Designing a nanobody against a bacterial nucleotidyltransferase domain-containing protein

A phenylalanine juts from a helix of this target, a nucleotidyltransferase domain-containing protein from a Deltaproteobacteria bacterium, and the starting nanobody gathers around its ring. Nothing here was measured in an experiment: both the structures and the effects on binding are computed.

Target sequence: MRHIISLSSVKAIYLNREELLEELKKACEDALKKFPTIREILLFGSLARGEETGLSDIDLFIVAENLPDNPFERIKPYFDFFADRLKIGIDIIVVNPSEKENFKELLKNSLPLIVRSKEV

Starting nanobody: QVQLQESGGGLVQPGGSLRLSCIASGRTSSIRIMGWFRQVPGKERTFVSGIMWSAGFTYYVNSVKGRFTISRDRAKNTVYLQMNSLKPEDTAVYYCAAWDIGDPNTYWGQGTQVTVSS

Backbone model:
Amino acid sequence: MRHIISLSSVKAIYLNREELLEELKKACEDALKKFPTIREILLFGSLARGEETGLSDIDLFIVAENLPDNPFERIKPYFDFFADRLKIGIDIIVVNPSEKENFKELLKNSLPLIVRSKEV
Amino acid sequence: QVQLQESGGGLVQPGGSLRLSCIASGRTSSIRIMGWFRQVPGKERTFVSGIMWSAGFTYYVNSVKGRFTISRDRAKNTVYLQMNSLKPEDTAVYYCAAWDIGDPNTYWGQGTQVTVSS
Repeated sequence: MRHIISLSSVKAIYLNREELLEELKKACEDALKKFPTIREILLFGSLARGEETGLSDIDLFIVAENLPDNPFERIKPYFDFFADRLKIGIDIIVVNPSEKENFKELLKNSLPLIVRSKEV
Repeated sequence: QVQLQESGGGLVQPGGSLRLSCIASGRTSSIRIMGWFRQVPGKERTFVSGIMWSAGFTYYVNSVKGRFTISRDRAKNTVYLQMNSLKPEDTAVYYCAAWDIGDPNTYWGQGTQVTVSS
């Protein structure tokens, strides 16, 4: 299994890392317009650590306010949004701010992509 | 291509307990959420409880908090709903649900009837 994200040497088959991260940041900025309750979006997993080997998914962690208690209702709109725009495998965790604290280890080497300023 | 099969429903008196089970089969490696919904005839399915498959976080609608407990056995691809202190208002068909990120979709079981007689 070849790494999709570490693709600077395999340009003919896969997007390179810099192009993927640029597309991802643009998608995150657009997400703030569609989902005004988003507080943070973080990249985690091997792509965040620069270890994109055998990756099939981009690992996103979304912190948002006013989430429904129903996790099926939480994940689908965000998943659909990013999957449509990035055309690559996406794995998403969506939590409210108080739930984020339970993921400290997962987020240890995460890269923040969006941090909404103080209001909202 | 996920198939879900519920079991454990039945008739119970108010204050009683039941334990529902749901076994997932087929291509289950991409399941991210499993849970339970319920439906009273003539109404839409409503959320009862869910669990994030890998992380184990649990979610409950307010009306069942403290009475229902969701859990999972990852080795058996099975989710459970322990229902205690049952009330007549809990009477419904209970459906198992799974969100599969590999084929982005919610999959549903056939349902199991829970009846709490007053």

Numbering runs sequentially along each chain and follows no antibody scheme. The phenylalanine is the target's Phe72, and the site extends along its helix to a neighbouring strand and another helix. Every swap is made in the binder. Each variant is built from and compared with the template, meaning the best design so far, which changes only when a variant improves on it.

Variant 1. What happens when CDR2 takes both Phe57→Trp and Tyr59→Trp?

Prediction: Binding becomes much less likely, by the model. In the template, Phe57 rests against the target's Asn102 and Phe103, and Tyr59 against its Pro71 and Arg74. The variant cannot be placed reliably. The larger rings may crowd these surfaces, but neither swap can be singled out.

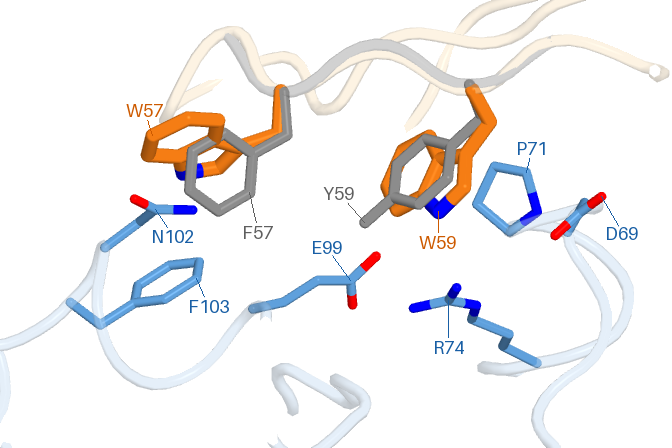
Phe57→Trp and Tyr59→Trp laid onto the template's pose near target Pro71, Arg74, Asn102 and Phe103, with old side chains gray, new ones orange and target residues blue. These views use one predicted model apiece and draw its polar contacts as dashes; the text goes by what most predictions agree on, which may be fewer bonds.

Variant 2. How does Ile101→Ser in CDR3 fare?

Prediction: The model finds it about as likely to bind, so the template stays. Isoleucine touches target Phe79 and Asp91, while serine keeps only Phe79. Binder Arg32 trades its salt bridge with Asp91 for contact with Phe79, Met52 shifts from target Ile93 to Ile75, and Phe57 leaves target Asn102. The rearrangement seems to offset the losses.

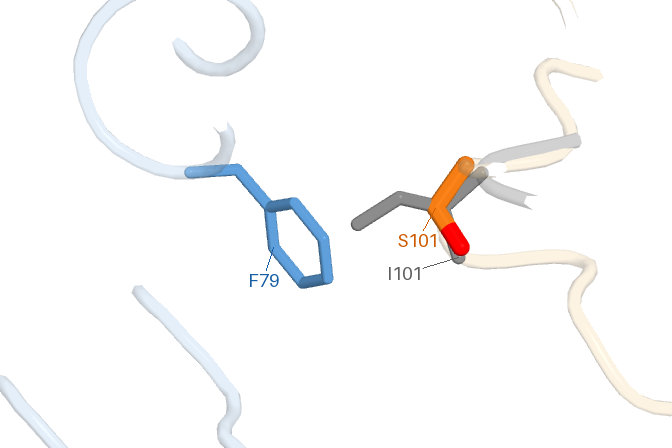
Ile101→Ser beside target Phe79, with the old binder laid onto the new pose.

Variant 3. What does Tyr59→Leu do in CDR2?

Prediction: This variant is far less likely to bind, and the model settles on no trustworthy pose. Leucine is hydrophobic but shorter, and probably cannot replace the flat ring lying against target Pro71 and Arg74.

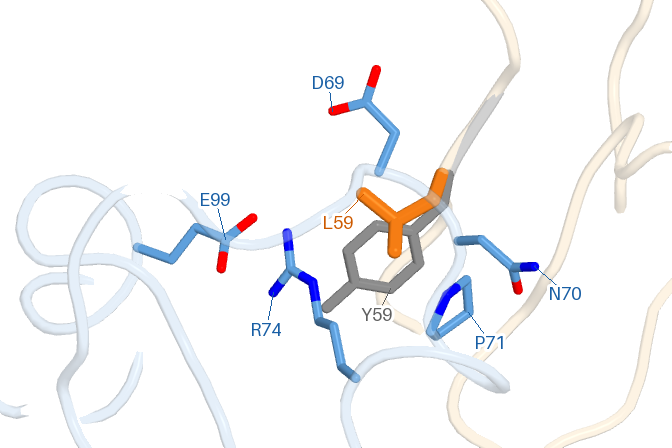
Tyr59→Leu laid onto the template's pose near target Pro71, Arg74 and Glu99.

Variant 4. What follows from Ile33→Phe in CDR1?

Prediction: The computed likelihood of binding falls sharply. Ile33 nestles among target Pro71, Phe72 and Ile75, whereas the variant has no dependable placement. A rigid ring may be too large for that hydrophobic space.

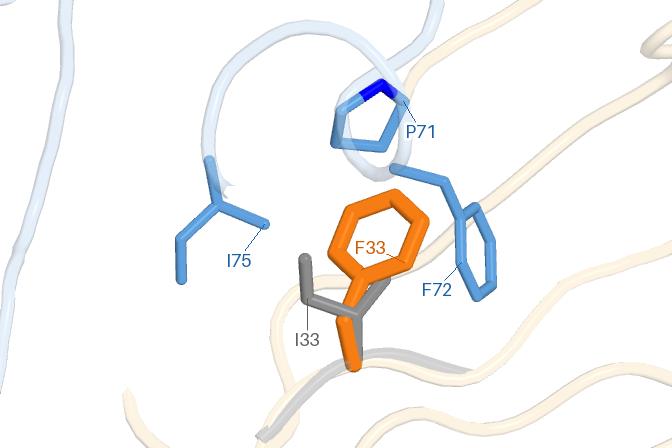
Ile33→Phe laid onto the template's pose beside target Pro71, Phe72 and Ile75.

Variant 5. What is the effect of Met52→Leu in CDR2?

Prediction: By the model, binding is more likely, and this variant becomes the template. Methionine touches target Ile93, while leucine meets target Phe103 instead. Binder Tyr59 also gains a hydrogen bond to target Arg74. The more compact, less flexible leucine may help seat the loop.

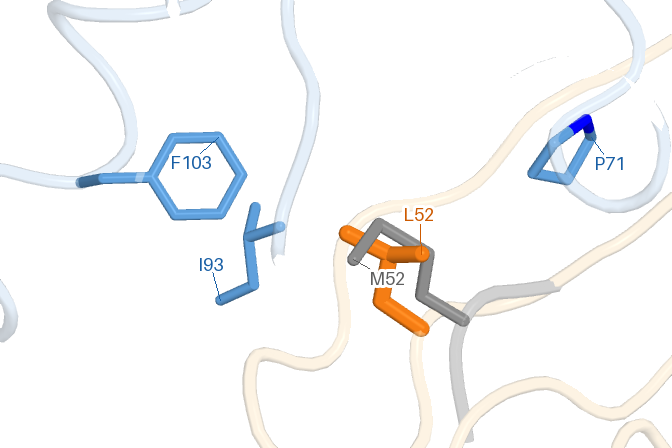
Met52→Leu among target Pro71, Ile93 and Phe103.

Variant 6. Where does Phe57→Asn leave the design?

Prediction: It is much less likely to bind in the model. The phenylalanine now spans target Glu99, Asn102 and Phe103, but asparagine reaches only Phe103. Binder Ala55 loses Phe103, Ile101 loses target Asp91, and Tyr59's hydrogen bond disappears. A small polar group apparently covers too little of this helix.

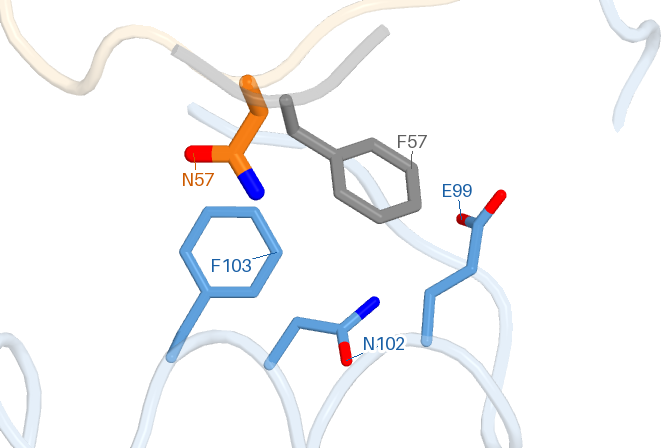
Phe57→Asn beside target Glu99, Asn102 and Phe103.

Variant 7. How does the model respond to Tyr59→Arg?

Prediction: It considers binding far less likely and offers no reliable complex. Tyrosine lies against target Pro71 and Arg74 and hydrogen-bonds to the latter. Arginine brings like charge near Arg74, but since neutral leucine also fares badly, loss of the tyrosine itself is the simpler explanation.

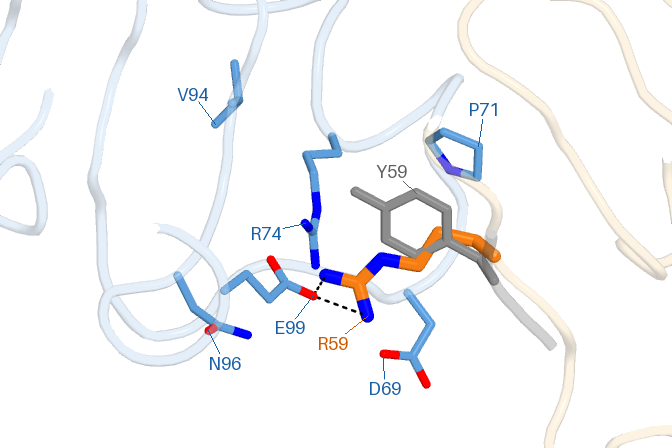
Tyr59→Arg near target Asp69, Pro71, Arg74 and Glu99.

Variant 8. What comes of Ile33→Val?

Prediction: Binding is much less likely, according to the model. One carbon smaller, valine retains target Phe72 but lets go of Pro71 and Ile75, and binder Pro104 loses target Phe79. Taken with the phenylalanine result, this suggests a narrow tolerance for size.

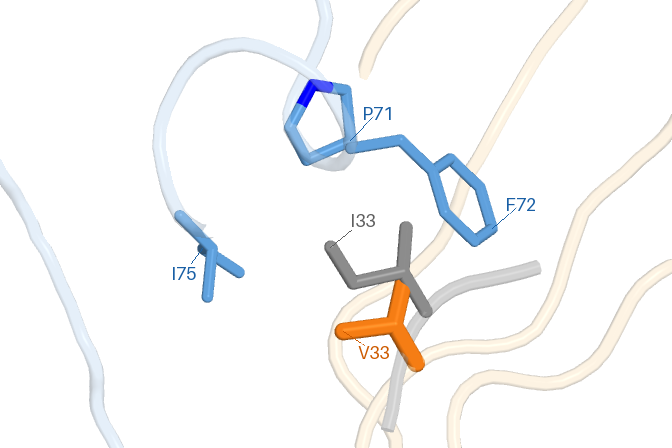
Ile33→Val beside target Pro71, Phe72 and Ile75.

Variant 9. What does Phe57→Met bring?

Prediction: The model judges it less likely to bind. Methionine keeps the ring's target partners, Glu99, Asn102 and Phe103. However, binder Tyr59 gives up its hydrogen bond to target Arg74 for one to Glu99, and framework Phe47 loses target Phe72. A flexible chain may brace the interface less well than a ring.

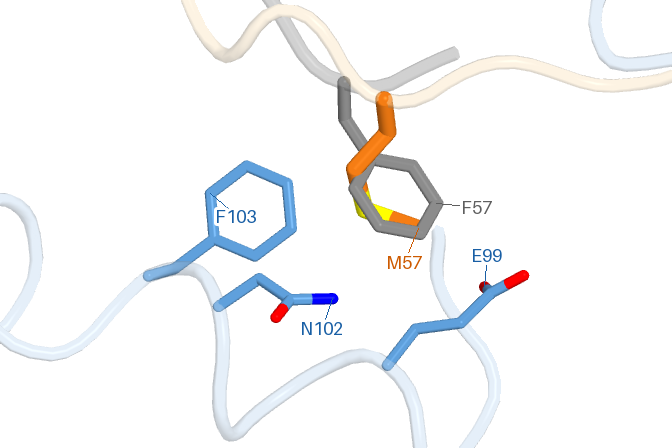
Phe57→Met against target Glu99, Asn102 and Phe103.

Variant 10. How does Leu52→Ile compare?

Prediction: The isomer is far less likely to bind, by the model. Leucine contacts target Phe103, whereas isoleucine only grazes target Ile75. Binder Ile101 and Pro104 also lose target Asp91 and Phe79, respectively. With size unchanged, branching next to the backbone is the probable difficulty.

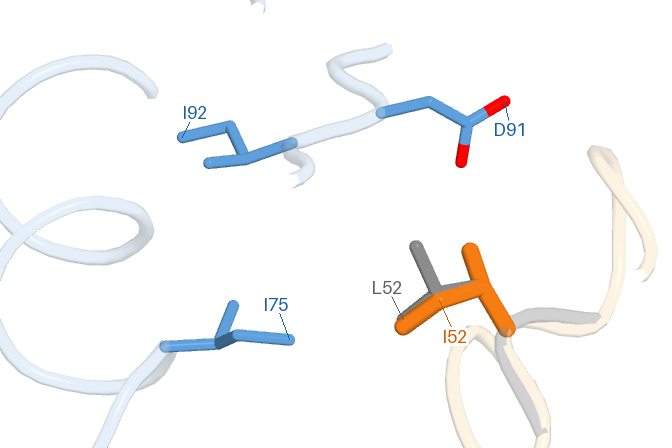
Leu52→Ile near target Ile75, Asp91 and Ile92, with the old binder laid onto the new pose.

Variant 11. What happens with Gly50→Val in CDR2?

Prediction: Modelled binding becomes much less likely, and the pose is uncertain. Gly50 just brushes target Pro71. Its lack of a side chain may be what lets the target come so close, leaving no room for valine.

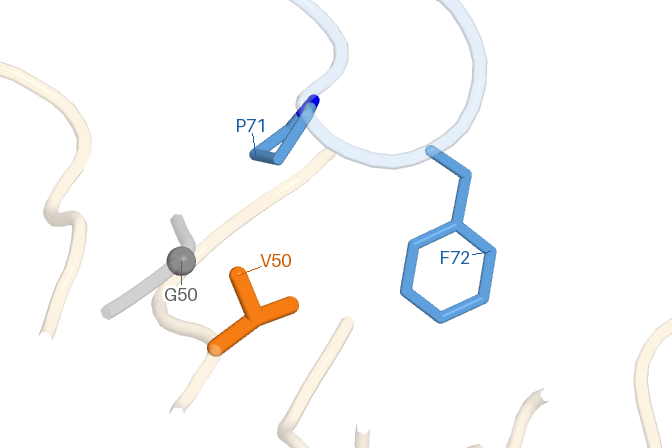
Gly50→Val near target Pro71 and Phe72.

Variant 12. What do Ile33→Leu and Phe57→Tyr do together?

Prediction: The pair is less likely to bind in the model. Leu33 keeps target Pro71 and Phe72 but misses Ile75. Tyr57 holds the old ring's contacts and adds a hydrogen bond to target Asn102. Binder Tyr59 loses target Arg74 entirely, and Ile101 moves from target Phe79 to target Asp57. Neither swap is isolated, though earlier variants make position 33 a plausible cause.

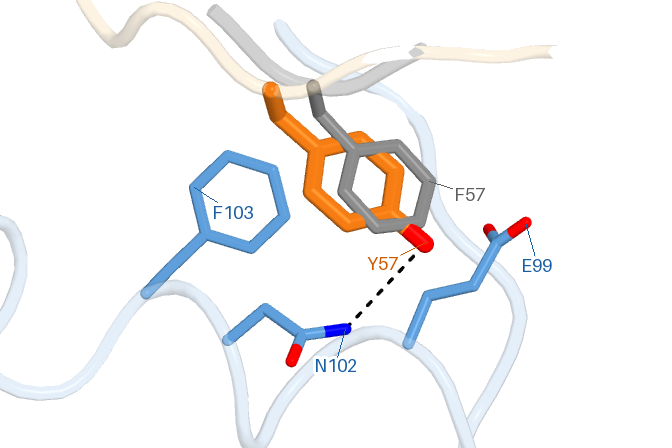
Phe57→Tyr beside target Glu99, Asn102 and Phe103.

Variant 13. What is the outcome of Arg32→Ser in CDR1?

Prediction: The model makes binding far less likely and cannot position the variant with confidence. Arginine forms a salt bridge with target Asp91, which short, neutral serine cannot do. Variant 2 loses that bridge without penalty, however, so arginine's reach and bulk may matter too.

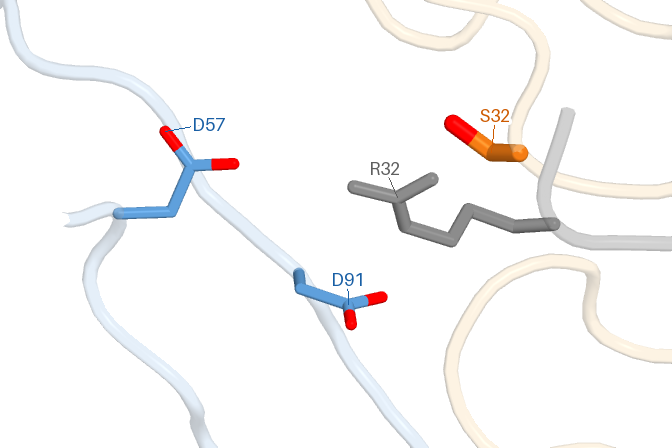
Arg32→Ser near target Asp57 and Asp91.

Variant 14. How does Leu52→Val turn out?

Prediction: It is much less likely to bind, with no convincing modelled pose. Valine is shorter than the leucine that touches target Phe103 and, like isoleucine, branches beside the backbone. This position seems to prefer the shape of leucine or methionine.

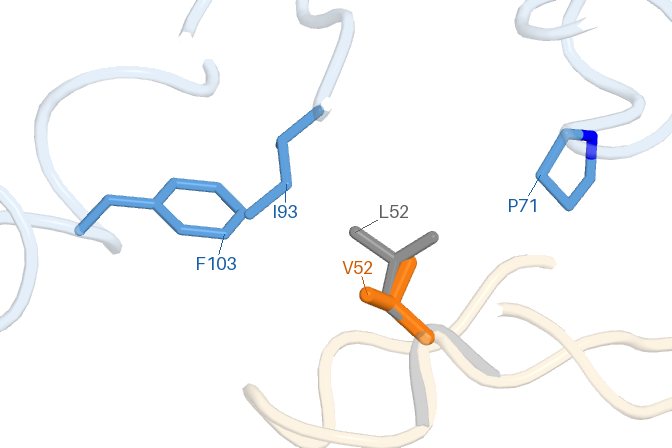
Leu52→Val laid onto the template's pose near target Pro71, Ile93 and Phe103.

Variant 15. What results from combining Arg32→Tyr with Tyr59→Leu?

Prediction: By the model, binding is far less likely, and no clear pose emerges. The swaps remove both the charge facing target Asp91 and the ring against target Pro71 and Arg74. Tyr59→Leu is already damaging alone in an earlier template, so this says little about tyrosine at 32.

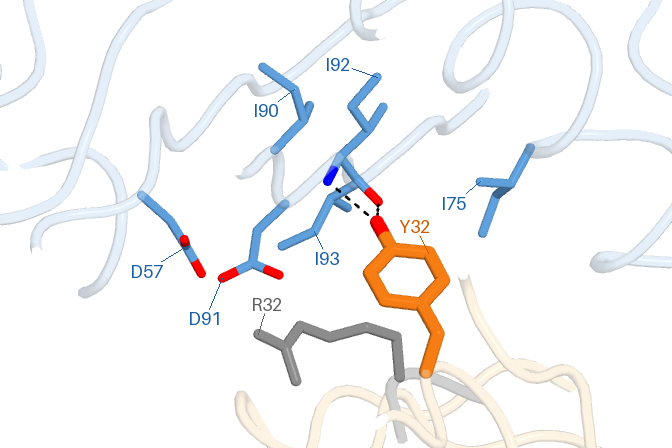
Arg32→Tyr near target Asp57, Ile75, Asp91 and Ile93.

Variant 16. What about Gly35→Ser in CDR1 with Leu52→Ala?

Prediction: The likelihood of binding drops steeply in the model, which finds no dependable arrangement. Gly35 skims target Phe72, and Leu52 touches target Phe103. Serine could crowd the former ring and alanine could fall short of the latter, but their effects cannot be separated.

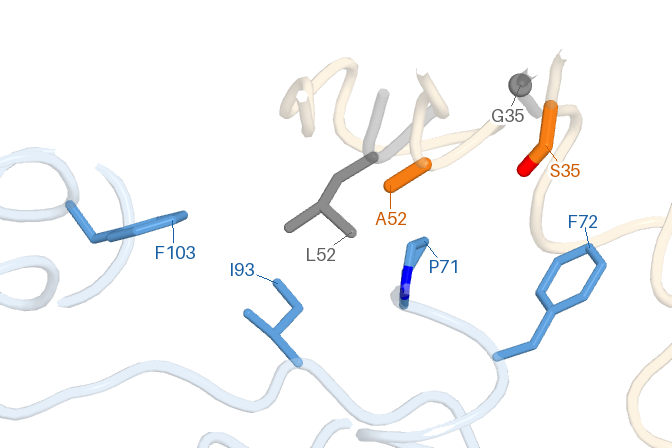
Gly35→Ser and Leu52→Ala near target Pro71, Phe72, Ile93 and Phe103.

Variant 17. What does Ala55→Phe change in CDR2?

Prediction: The variant is less likely to bind, by the model. Alanine touches target Phe103, while the ring reaches target Phe44, Asp91 and Ile93 instead. Binder Leu52 shifts from Phe103 to Ile93, Phe57 loses target Glu99, and Tyr59's hydrogen bond goes. The new contacts seem to come at the cost of the loop's fit against the helix.

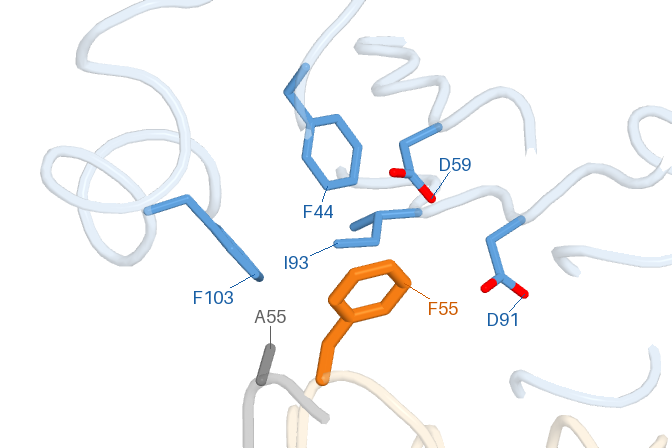
Ala55→Phe among target Phe44, Asp91, Ile93 and Phe103.

Variant 18. How do Ala55→Val and Phe57→Tyr fare as a pair?

Prediction: The model finds binding more likely, and both swaps enter the template. Position 55 exchanges target Phe103 for Leu106, a fitting hydrophobic partner for valine. Tyr57 stays against target Asn102 and Phe103 and hydrogen-bonds to Asn102, though contact with Glu99 lapses. Neither swap is tested alone, so the credit belongs to the pair.

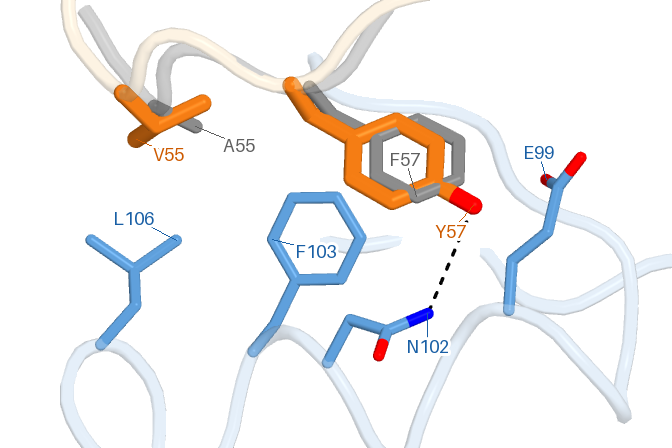
Ala55→Val and Phe57→Tyr beside target Glu99, Asn102, Phe103 and Leu106.

Variant 19. What follows from Pro104→Arg in CDR3?

Prediction: This variant is more likely to bind, by the model, and takes over as the template. Proline touches only target Phe79. Arginine keeps that contact, lies along target Asp80, and forms salt bridges with Asp80 and Asp84. Matching this acidic patch appears to outweigh lost packing between binder Arg32 and target Asp91, and between binder Leu52 and target Phe103.

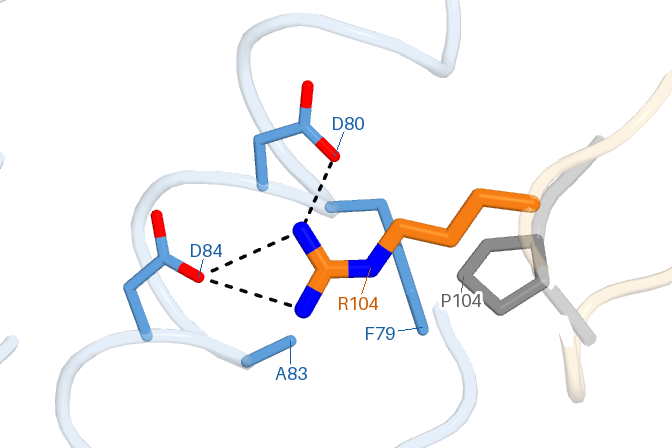
Pro104→Arg beside target Phe79, Asp80, Ala83 and Asp84.

Variant 19 is the best design overall, carrying Met52→Leu, Ala55→Val, Phe57→Tyr and Pro104→Arg. The model is confident of its interface and finds it far more likely to bind than the starting nanobody.

Final nanobody: QVQLQESGGGLVQPGGSLRLSCIASGRTSSIRIMGWFRQVPGKERTFVSGILWSVGYTYYVNSVKGRFTISRDRAKNTVYLQMNSLKPEDTAVYYCAAWDIGDRNTYWGQGTQVTVSS

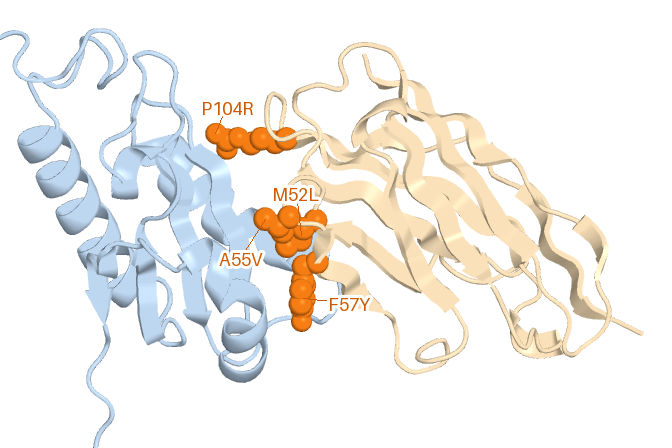
The whole final complex, with the target pale blue, the binder pale orange and side chains that differ from the start as orange spheres.

What does this target want from a binder? The predictions favor a close, mostly hydrophobic fit around its Pro71, Phe72, Ile75 and Phe79. Binder Ile33 is central, with both larger and smaller replacements disfavored. Phe37, Phe47, Ala97, Trp99 and Thr106 complete this core, though none is varied here. Glycine is the safer choice at binder position 50 and possibly at 35, while position 101 tolerates serine.

In CDR2, the predictions favor Tyr59 against target Pro71 and Arg74, and an aromatic ring at 57 against target Asn102 and Phe103. Tyr57 works best when paired with Val55, which meets target Ile93 and Leu106 in the final complex. Leucine is preferred at 52, although its final contacts do not explain why. Around the edges, the model favors long, positive side chains: binder Arg32 facing target Asp91, and Arg104 facing target Asp80 and Asp84.

The swaps to avoid, by these predictions, are those that remove Tyr59, shorten Arg32, alter Ile33, take the ring from 57, put isoleucine or valine at 52, or add bulk with valine at 50 or phenylalanine at 55.